Q: The target is a DUF4145 domain-containing protein from Actinomycetes: MTPIVQVREDFGSGYEADRPGIYYPSPRRISLAVPRDIRAEFSEARKCFEAKAYRAAVVMVRRTLEGTCVDQGATKRNLAANLQEMKESGKIDGVLAEWADLLRIAGNAGAHFGKEVSAQDAEDALDFAEALIDHIYVLRARFGEFKARHQPSTKDA

The starting nanobody, numbered sequentially along its chain, is: QVQLAESGGGLVQPGGSLRLSCSASGGIDSLNYVGWYRQAPGKQRELVASIYDGWVEYTNYADSVKGRFTISRDNVEKRVYLEMNNLKPEDTAVYYCNAFKRGVNYWGQGTQVTVSS

Computed backbone of the complex, before any changes:
């Protein structure tokens, strides 16, 4: 596996998640830069978590990740192949690529009969997915807009 | 806030061994995901090995270190280790412990590993 270093530079909403107390205060919302269908899938995952349906929350996180891969143009038959394609194209790298692999594996394990999913497990899954979504749709978009405004026009337009 | 501390770096000859250790404020056992990354001068930081201990057990290794490095977690000593064997000059880098908690990445200050004749 090729290591990736860029995640440390993310400006994702995760920095505010360190505070003691409830991870999901009601006003926390996913950016509108994220496509509506993907926002809906992730919002469902949060509802499952709030209802203490932790196995369901992890399943919904996996659905969110699958939708994200499809929206980003991945064309493979399964999530593992789609995540690999995203890594190779540079859409995810570094720690984000690790988290994507974890969500893929965890989604499979969460569907296994008899497997317990704790509140911490579900929270980890939601945190990873949110960081991935923020990176793909919010941080890359802001960086792209910044480059477009500040780059010579002849080669980057 | 999570504070990570690495130890165990140093100078070693090719073929030698080192064991890196990572600890965290509040205990490393409260962190399900821990990774080791390294950065050589002029290169991007790269994954070396990672371990996740939650609803799944997961370990991962960079291809360049498979069979030579082992990541492990010790819940009694409350540390995550990177056992590095058969070290090569290309393993020379600053090694960083990484953890993820509540949407935030945490990085230690790094420990230098130098493999030189």

A: All structures and effects on binding here are computed predictions, not measurements.

Q: With the starting nanobody as the template, is Tyr52Ile with Phe100Thr predicted to be deleterious to binding?

A: Yes, severely. In the template, Tyr52 in CDR2 lies against the target's Leu102 and Phe128 and hydrogen-bonds to Asp124, while Phe100 in CDR3 rests on Trp99, Asp127 and Phe128. The mutant has no reliable placement. Losing both rings probably leaves a hydrophobic patch poorly covered, though the changes cannot be judged separately.

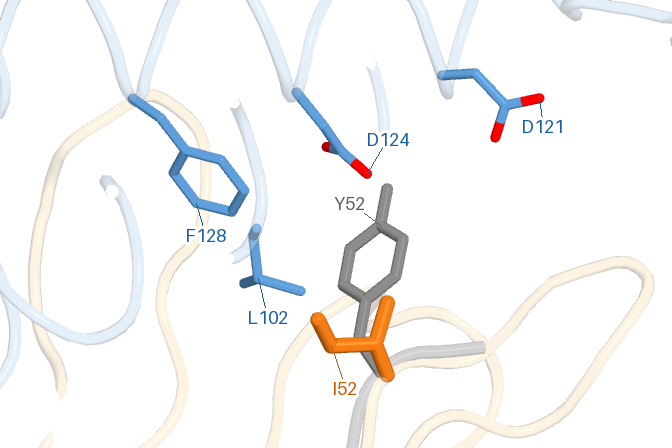
Tyr52Ile, overlaid on the template's pose near target Leu102, Asp124 and Phe128, with the old side chain gray, the new one orange and target residues blue. Here and below, any dashes link polar atoms that lie close in one sampled model; the discussion ignores those that don't recur across predictions.

Q: Good or bad for predicted binding: Gly54Tyr with Arg102Trp?

A: Very bad. Gly54 in CDR2 only grazes the target's Asp121, and Arg102 in CDR3 touches Asp18 and forms a salt bridge with Glu123. No trustworthy complex emerges for the mutant. Tryptophan cannot replace that charge pairing, and tyrosine may crowd CDR2, so either could be responsible.

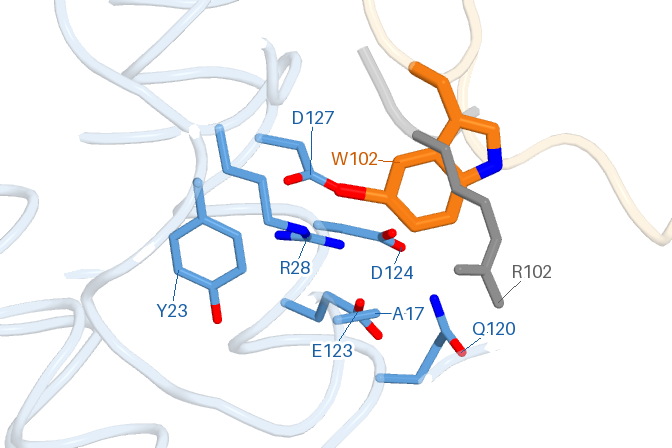
Arg102Trp, with target Glu123, Asp124 and Asp127 among the surrounding residues.

Q: Characterise the predicted outcome of Asn32Arg with Tyr52Trp.

A: Improved binding, and this mutant becomes the template. Asn32 in CDR1 offers a hydrogen bond to the target's Asp124, whereas arginine forms salt bridges with Asp121 and Asp124 and leans on Gln120. Trp52 keeps tyrosine's Leu102 contact and Asp124 hydrogen bond, and packs against Ala106 and Asp124 in place of Phe128.

The pose shifts, bringing the binder's Tyr33 onto the target's Trp99 and Phe128, and the binder's Trp55 onto Gly110. A positive charge and a broader ring both plausibly suit this partly acidic, partly hydrophobic surface, but the credit belongs to the pair.

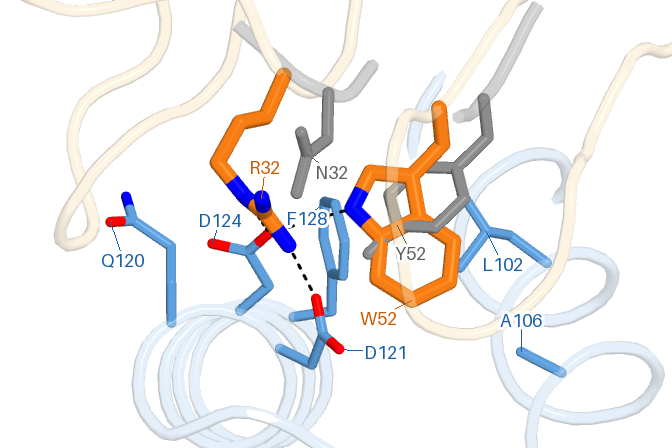
Tyr52Trp and Asn32Arg, with target Leu102, Ala106, Gln120, Asp121, Asp124 and Phe128.

Q: Is Ser50Thr with Gly54Arg a predicted upgrade?

A: No, a major downgrade. Ser50 in CDR2 hydrogen-bonds to the target's Glu98, which threonine hardly reaches. Arg54 gains a salt bridge with Asp121 and contact with Gln120, but the binder's Tyr33 leaves Glu98 for Asp124, and Trp52 loses its hydrogen bond to Asp124. The new charge pair apparently cannot make up for the disturbance around it.

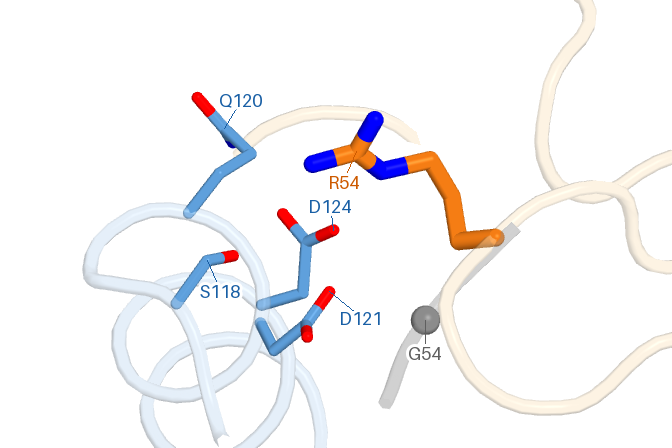
Gly54Arg, with target Ser118, Gln120, Asp121 and Asp124.

Q: In the predictions, does the Lys101Arg mutant hold onto the target as well as before?

A: Yes, and far better, so it becomes the template. Lys101 in CDR3 has no stable partner, but arginine forms salt bridges with the target's Glu123 and Asp124. The charge is unchanged, so the gain probably comes from the reach and shape of the guanidinium group, which can span neighbouring carboxylates.

Elsewhere, the binder's Arg32 adds a hydrogen bond to Gln120, Arg102 settles against Glu123, and Ser50 against Glu98, although Tyr33 loses its hydrogen bond to Glu98.

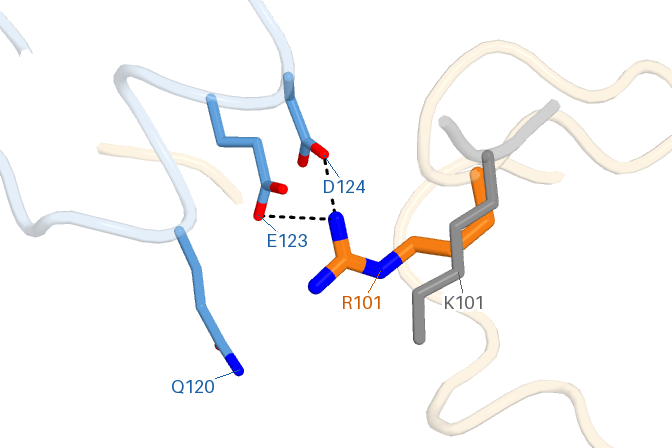
Lys101Arg, with the earlier binder overlaid on the new pose beside target Gln120, Glu123 and Asp124.

Q: Is the Gly54Val mutant expected to bind worse?

A: Yes, much worse. Glycine merely brushes the target's Asp121, yet valine alone is enough to leave the binder without a credible pose. Together with the tyrosine and arginine mutants, this suggests that CDR2 needs glycine here, either for lack of room or for a backbone shape that other residues adopt poorly.

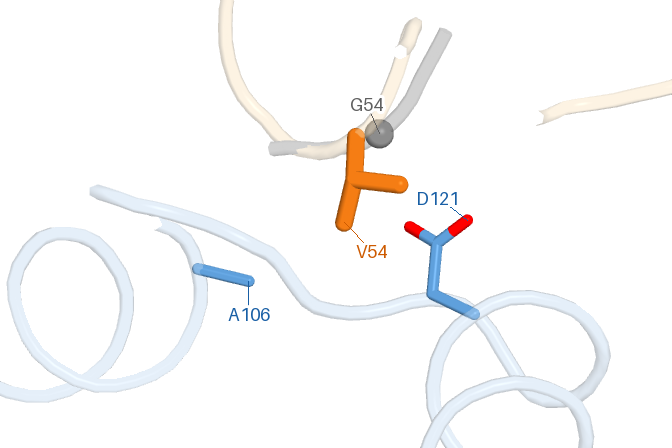
Gly54Val, with target Ala106 and Asp121.

Q: Is Phe100Val deleterious to predicted binding?

A: Yes, strongly. Valine still touches the target's Trp99 and Phe128 but loses phenylalanine's packing against Asp127. The backbone of the binder's Arg102 picks up a hydrogen bond to Asp127, while Arg32, Ser50 and Trp55 lose contacts with Gln120, Glu98 and Ala125, respectively. Being hydrophobic seems insufficient: a broad ring probably fills this site and steadies the wider interface.

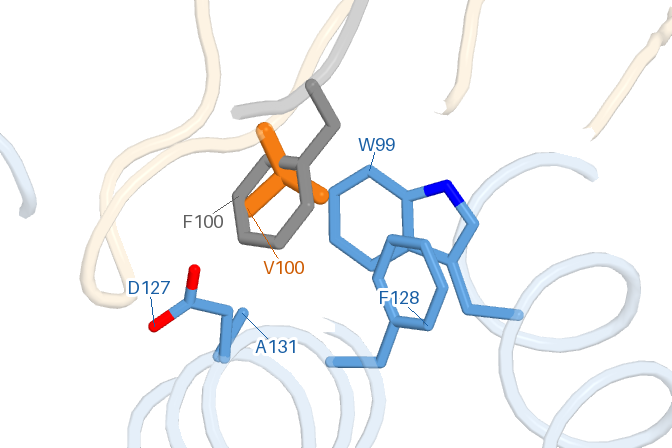
Phe100Val, with target Trp99, Asp127, Phe128 and Ala131.

Q: Good or bad for modelled binding: Trp52Asn with Asn105Gly?

A: Bad, by a wide margin. Trp52 covers the target's Leu102, Ala106 and Asp124, and Asn105 in CDR3 rests on Trp99. The mutant cannot be placed with confidence. Both changes remove packing surface, and glycine may also loosen CDR3, but their shares are unknown.

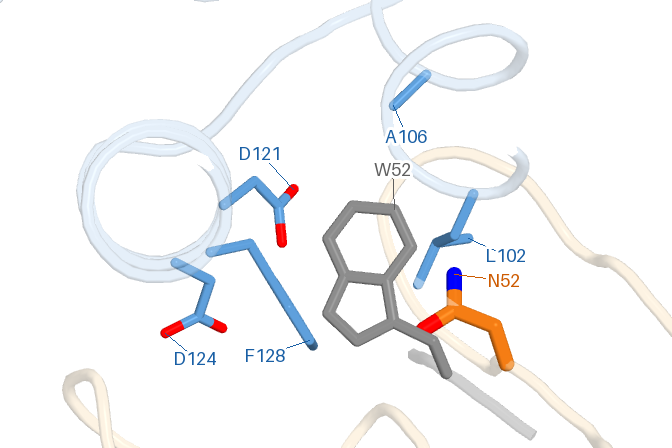
Trp52Asn, with target Leu102, Ala106, Asp121, Asp124 and Phe128.

Q: Characterise the predicted outcome of Asn98Glu.

A: Impaired binding. The binder's Asn98, at the base of CDR3, skims the target's Val95 and Trp99. Glutamate packs against Val95, but the binder's Arg32 loses its Gln120 hydrogen bond and Asp124 packing, and Tyr33 slips off the target's Glu98. An unpaired negative charge beside hydrophobic residues, on a generally acidic face, is a plausible cause.

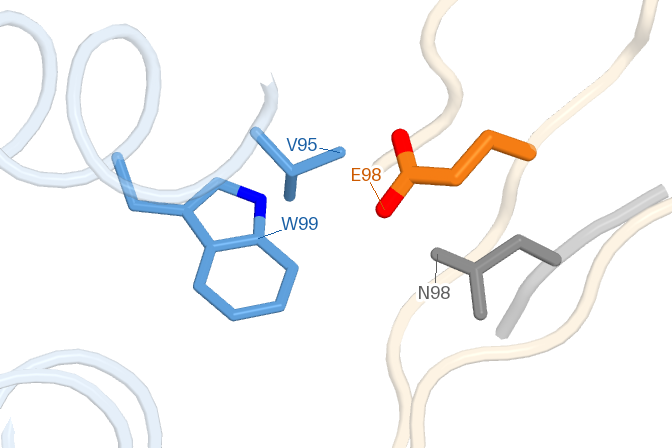
Asn98Glu, with target Val95 and Trp99.

Q: Is Arg32Thr with Tyr106Ser an upgrade in the predictions?

A: No, a steep downgrade. Threonine keeps the hydrogen bond to the target's Gln120 but gives up the salt bridges with Asp121 and Asp124. The binder's Trp52 also loses Asp124, and Trp55 loses Gly110. Neither tyrosine nor serine at CDR3 position 106 makes lasting contact, so position 32 is the likelier cause, though this pair cannot establish that.

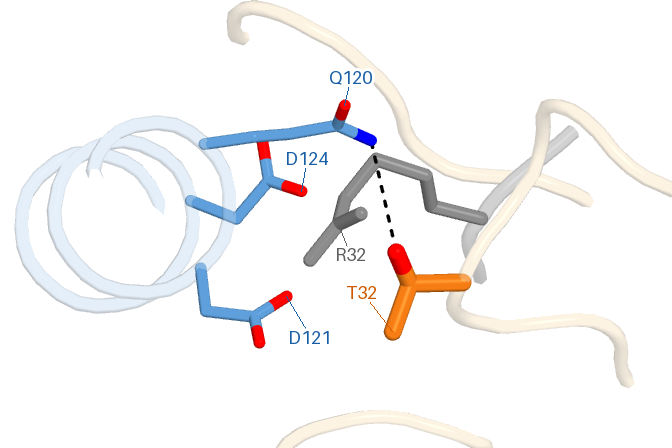
Arg32Thr, with target Gln120, Asp121 and Asp124.

Q: Is the mutant with Arg32Ser alone predicted to hold on as well as the template?

A: No, far less well. Serine hydrogen-bonds to the target's Gln120 and Asp124 but cannot form salt bridges. The binder's Trp52 trades its Asp124 contacts for packing on Asp121, and Trp55 loses Ala125. This isolates the value of Arg32, and suggests that a short, neutral hydrogen-bond donor cannot stand in for its charge and reach.

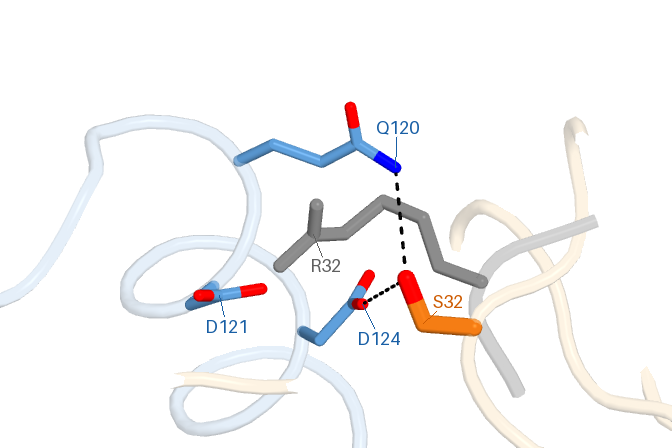
Arg32Ser, with target Gln120, Asp121 and Asp124.

Q: Is the mutant with Arg32Phe and Trp55Phe expected to bind worse?

A: Yes, worse, and the pose shifts. Phe32 retains only packing against the target's Gln120. In CDR2, Trp55 nestles among Val58, Ala106, Gly110, Lys115, Val117, Asp121 and Ala125 of the target. Phenylalanine keeps much of this, including the backbone hydrogen bond to Asp121, and adds Ala109. It loses Lys115 and Ala125 and, lacking a ring NH, the hydrogen bond to Ala106's backbone.

The binder's Val56 and Arg102 also lose packing on Ala106 and Glu123, respectively. Both changes sacrifice polar interactions, so either may contribute.

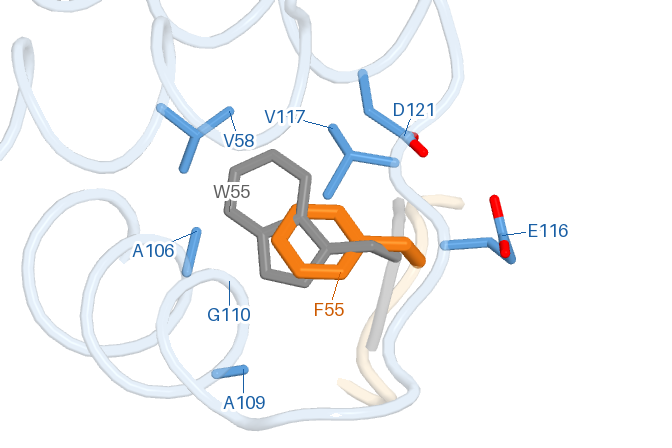
Trp55Phe, with target Val58, Ala106, Ala109, Gly110, Val117 and Asp121.

Q: Is Val104Asp predicted to be deleterious?

A: No, it is about neutral, and the template stays. Val104 in CDR3 scarcely meets the target's Glu16, and aspartate lies against Ala17 and Tyr23 instead. This position seems peripheral enough to tolerate a negative charge without profiting from the new contacts.

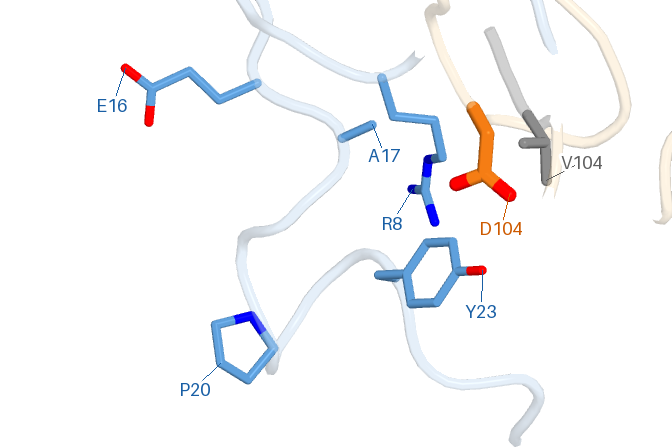
Val104Asp, with target Arg8, Glu16, Ala17, Pro20 and Tyr23.

Q: Good or bad for predicted binding: Gly54Tyr with Phe100Val?

A: Very bad. The template's glycine beside the target's Asp121 and its ring against Trp99, Asp127 and Phe128 are both gone, and no dependable pose remains. Phe100Val is already costly alone but still yields a pose, so replacing the glycine probably adds to the damage.

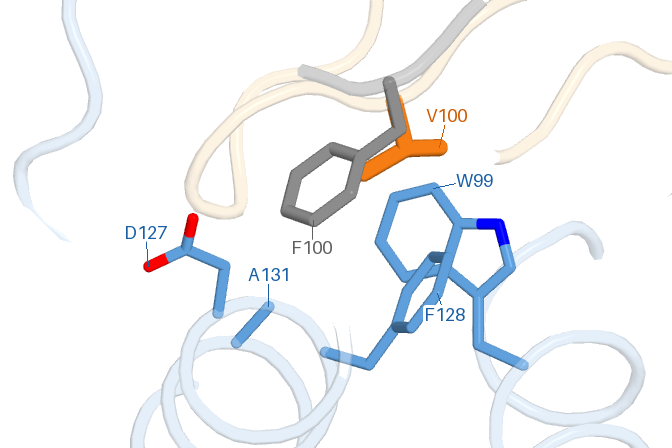
Phe100Val, overlaid on the template's pose near target Trp99, Asp127, Phe128 and Ala131.

Q: Characterise the computed outcome of Trp52Phe with Arg102Lys.

A: Greatly impaired binding. Phe52 touches the target's Leu102 and Phe128 but loses Ala106 and Asp124, including the hydrogen bond. Lys102 keeps the salt bridge with Glu123 without arginine's packing. The binder's Tyr37 gains contact with Gly94, while Arg32, Tyr33 and Ser50 lose contacts with Gln120, Leu102 and Glu98, respectively. Both changes look conservative, and the missing donor at position 52 is a plausible but unisolated cause.

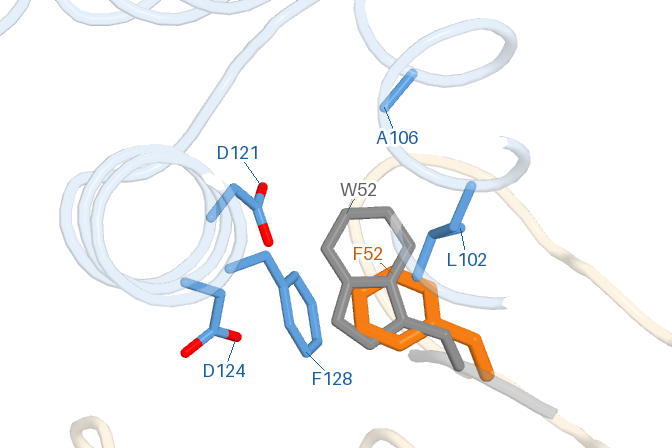
Trp52Phe, with target Leu102, Ala106, Asp121, Asp124 and Phe128.

Q: Is Gly103Asn a predicted upgrade?

A: No, more of a sidegrade, so it is not kept. Gly103 in CDR3 hydrogen-bonds to the target's Asp127 through its backbone. Asparagine also hydrogen-bonds to Asp127 and packs against it, apparently exchanging one interaction for a comparable one.

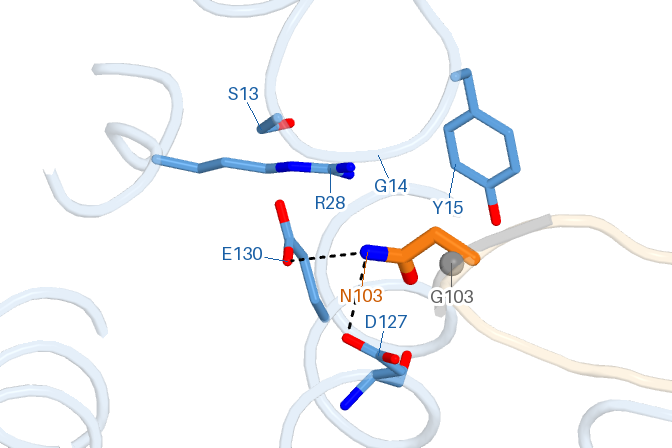
Gly103Asn, with target Tyr15, Arg28, Asp127 and Glu130.

Q: Which design comes out best overall?

A: The template carrying Asn32Arg, Tyr52Trp and Lys101Arg, which has a confidently modelled interface and is predicted to bind far better than the start: QVQLAESGGGLVQPGGSLRLSCSASGGIDSLRYVGWYRQAPGKQRELVASIWDGWVEYTNYADSVKGRFTISRDNVEKRVYLEMNNLKPEDTAVYYCNAFRRGVNYWGQGTQVTVSS

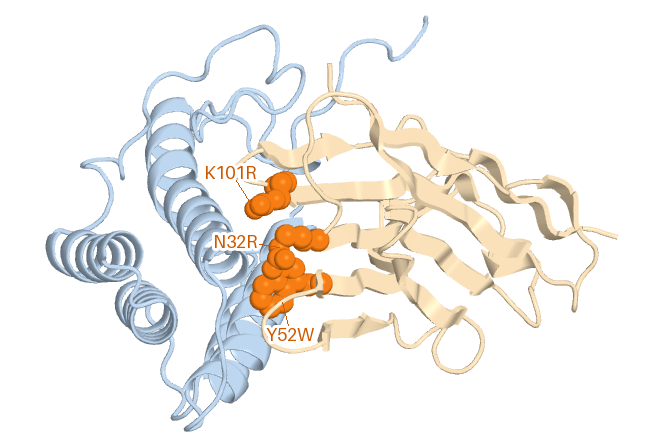
The whole final complex, with the target pale blue, the binder pale orange and side chains that differ from the start as orange spheres.

Q: What does this target want from a binder?

A: The predictions favor arginines facing the target's acidic helical patch of Asp121, Glu123 and Asp124. Single changes support this at binder positions 32 and 101, while Arg102 is only ever changed alongside another residue.

They also favor large aromatics on the neighbouring hydrophobic surface: Phe100 against the target's Trp99 and Phe128, and, on evidence from paired changes, Trp52 and Trp55 around Leu102 and Ala106, where each can also donate a hydrogen bond. The binder's Tyr33 adds packing, and its Ser50, Tyr58 and Asn60 supply hydrogen bonds to the target's Glu98.

On the binder, the predictions argue against replacing Gly54, shrinking the central rings, removing the charge at 32, using lysine at 101 or placing glutamate at 98. Positions 103 and 104 appear more forgiving, though the changes tried there bring no predicted gain.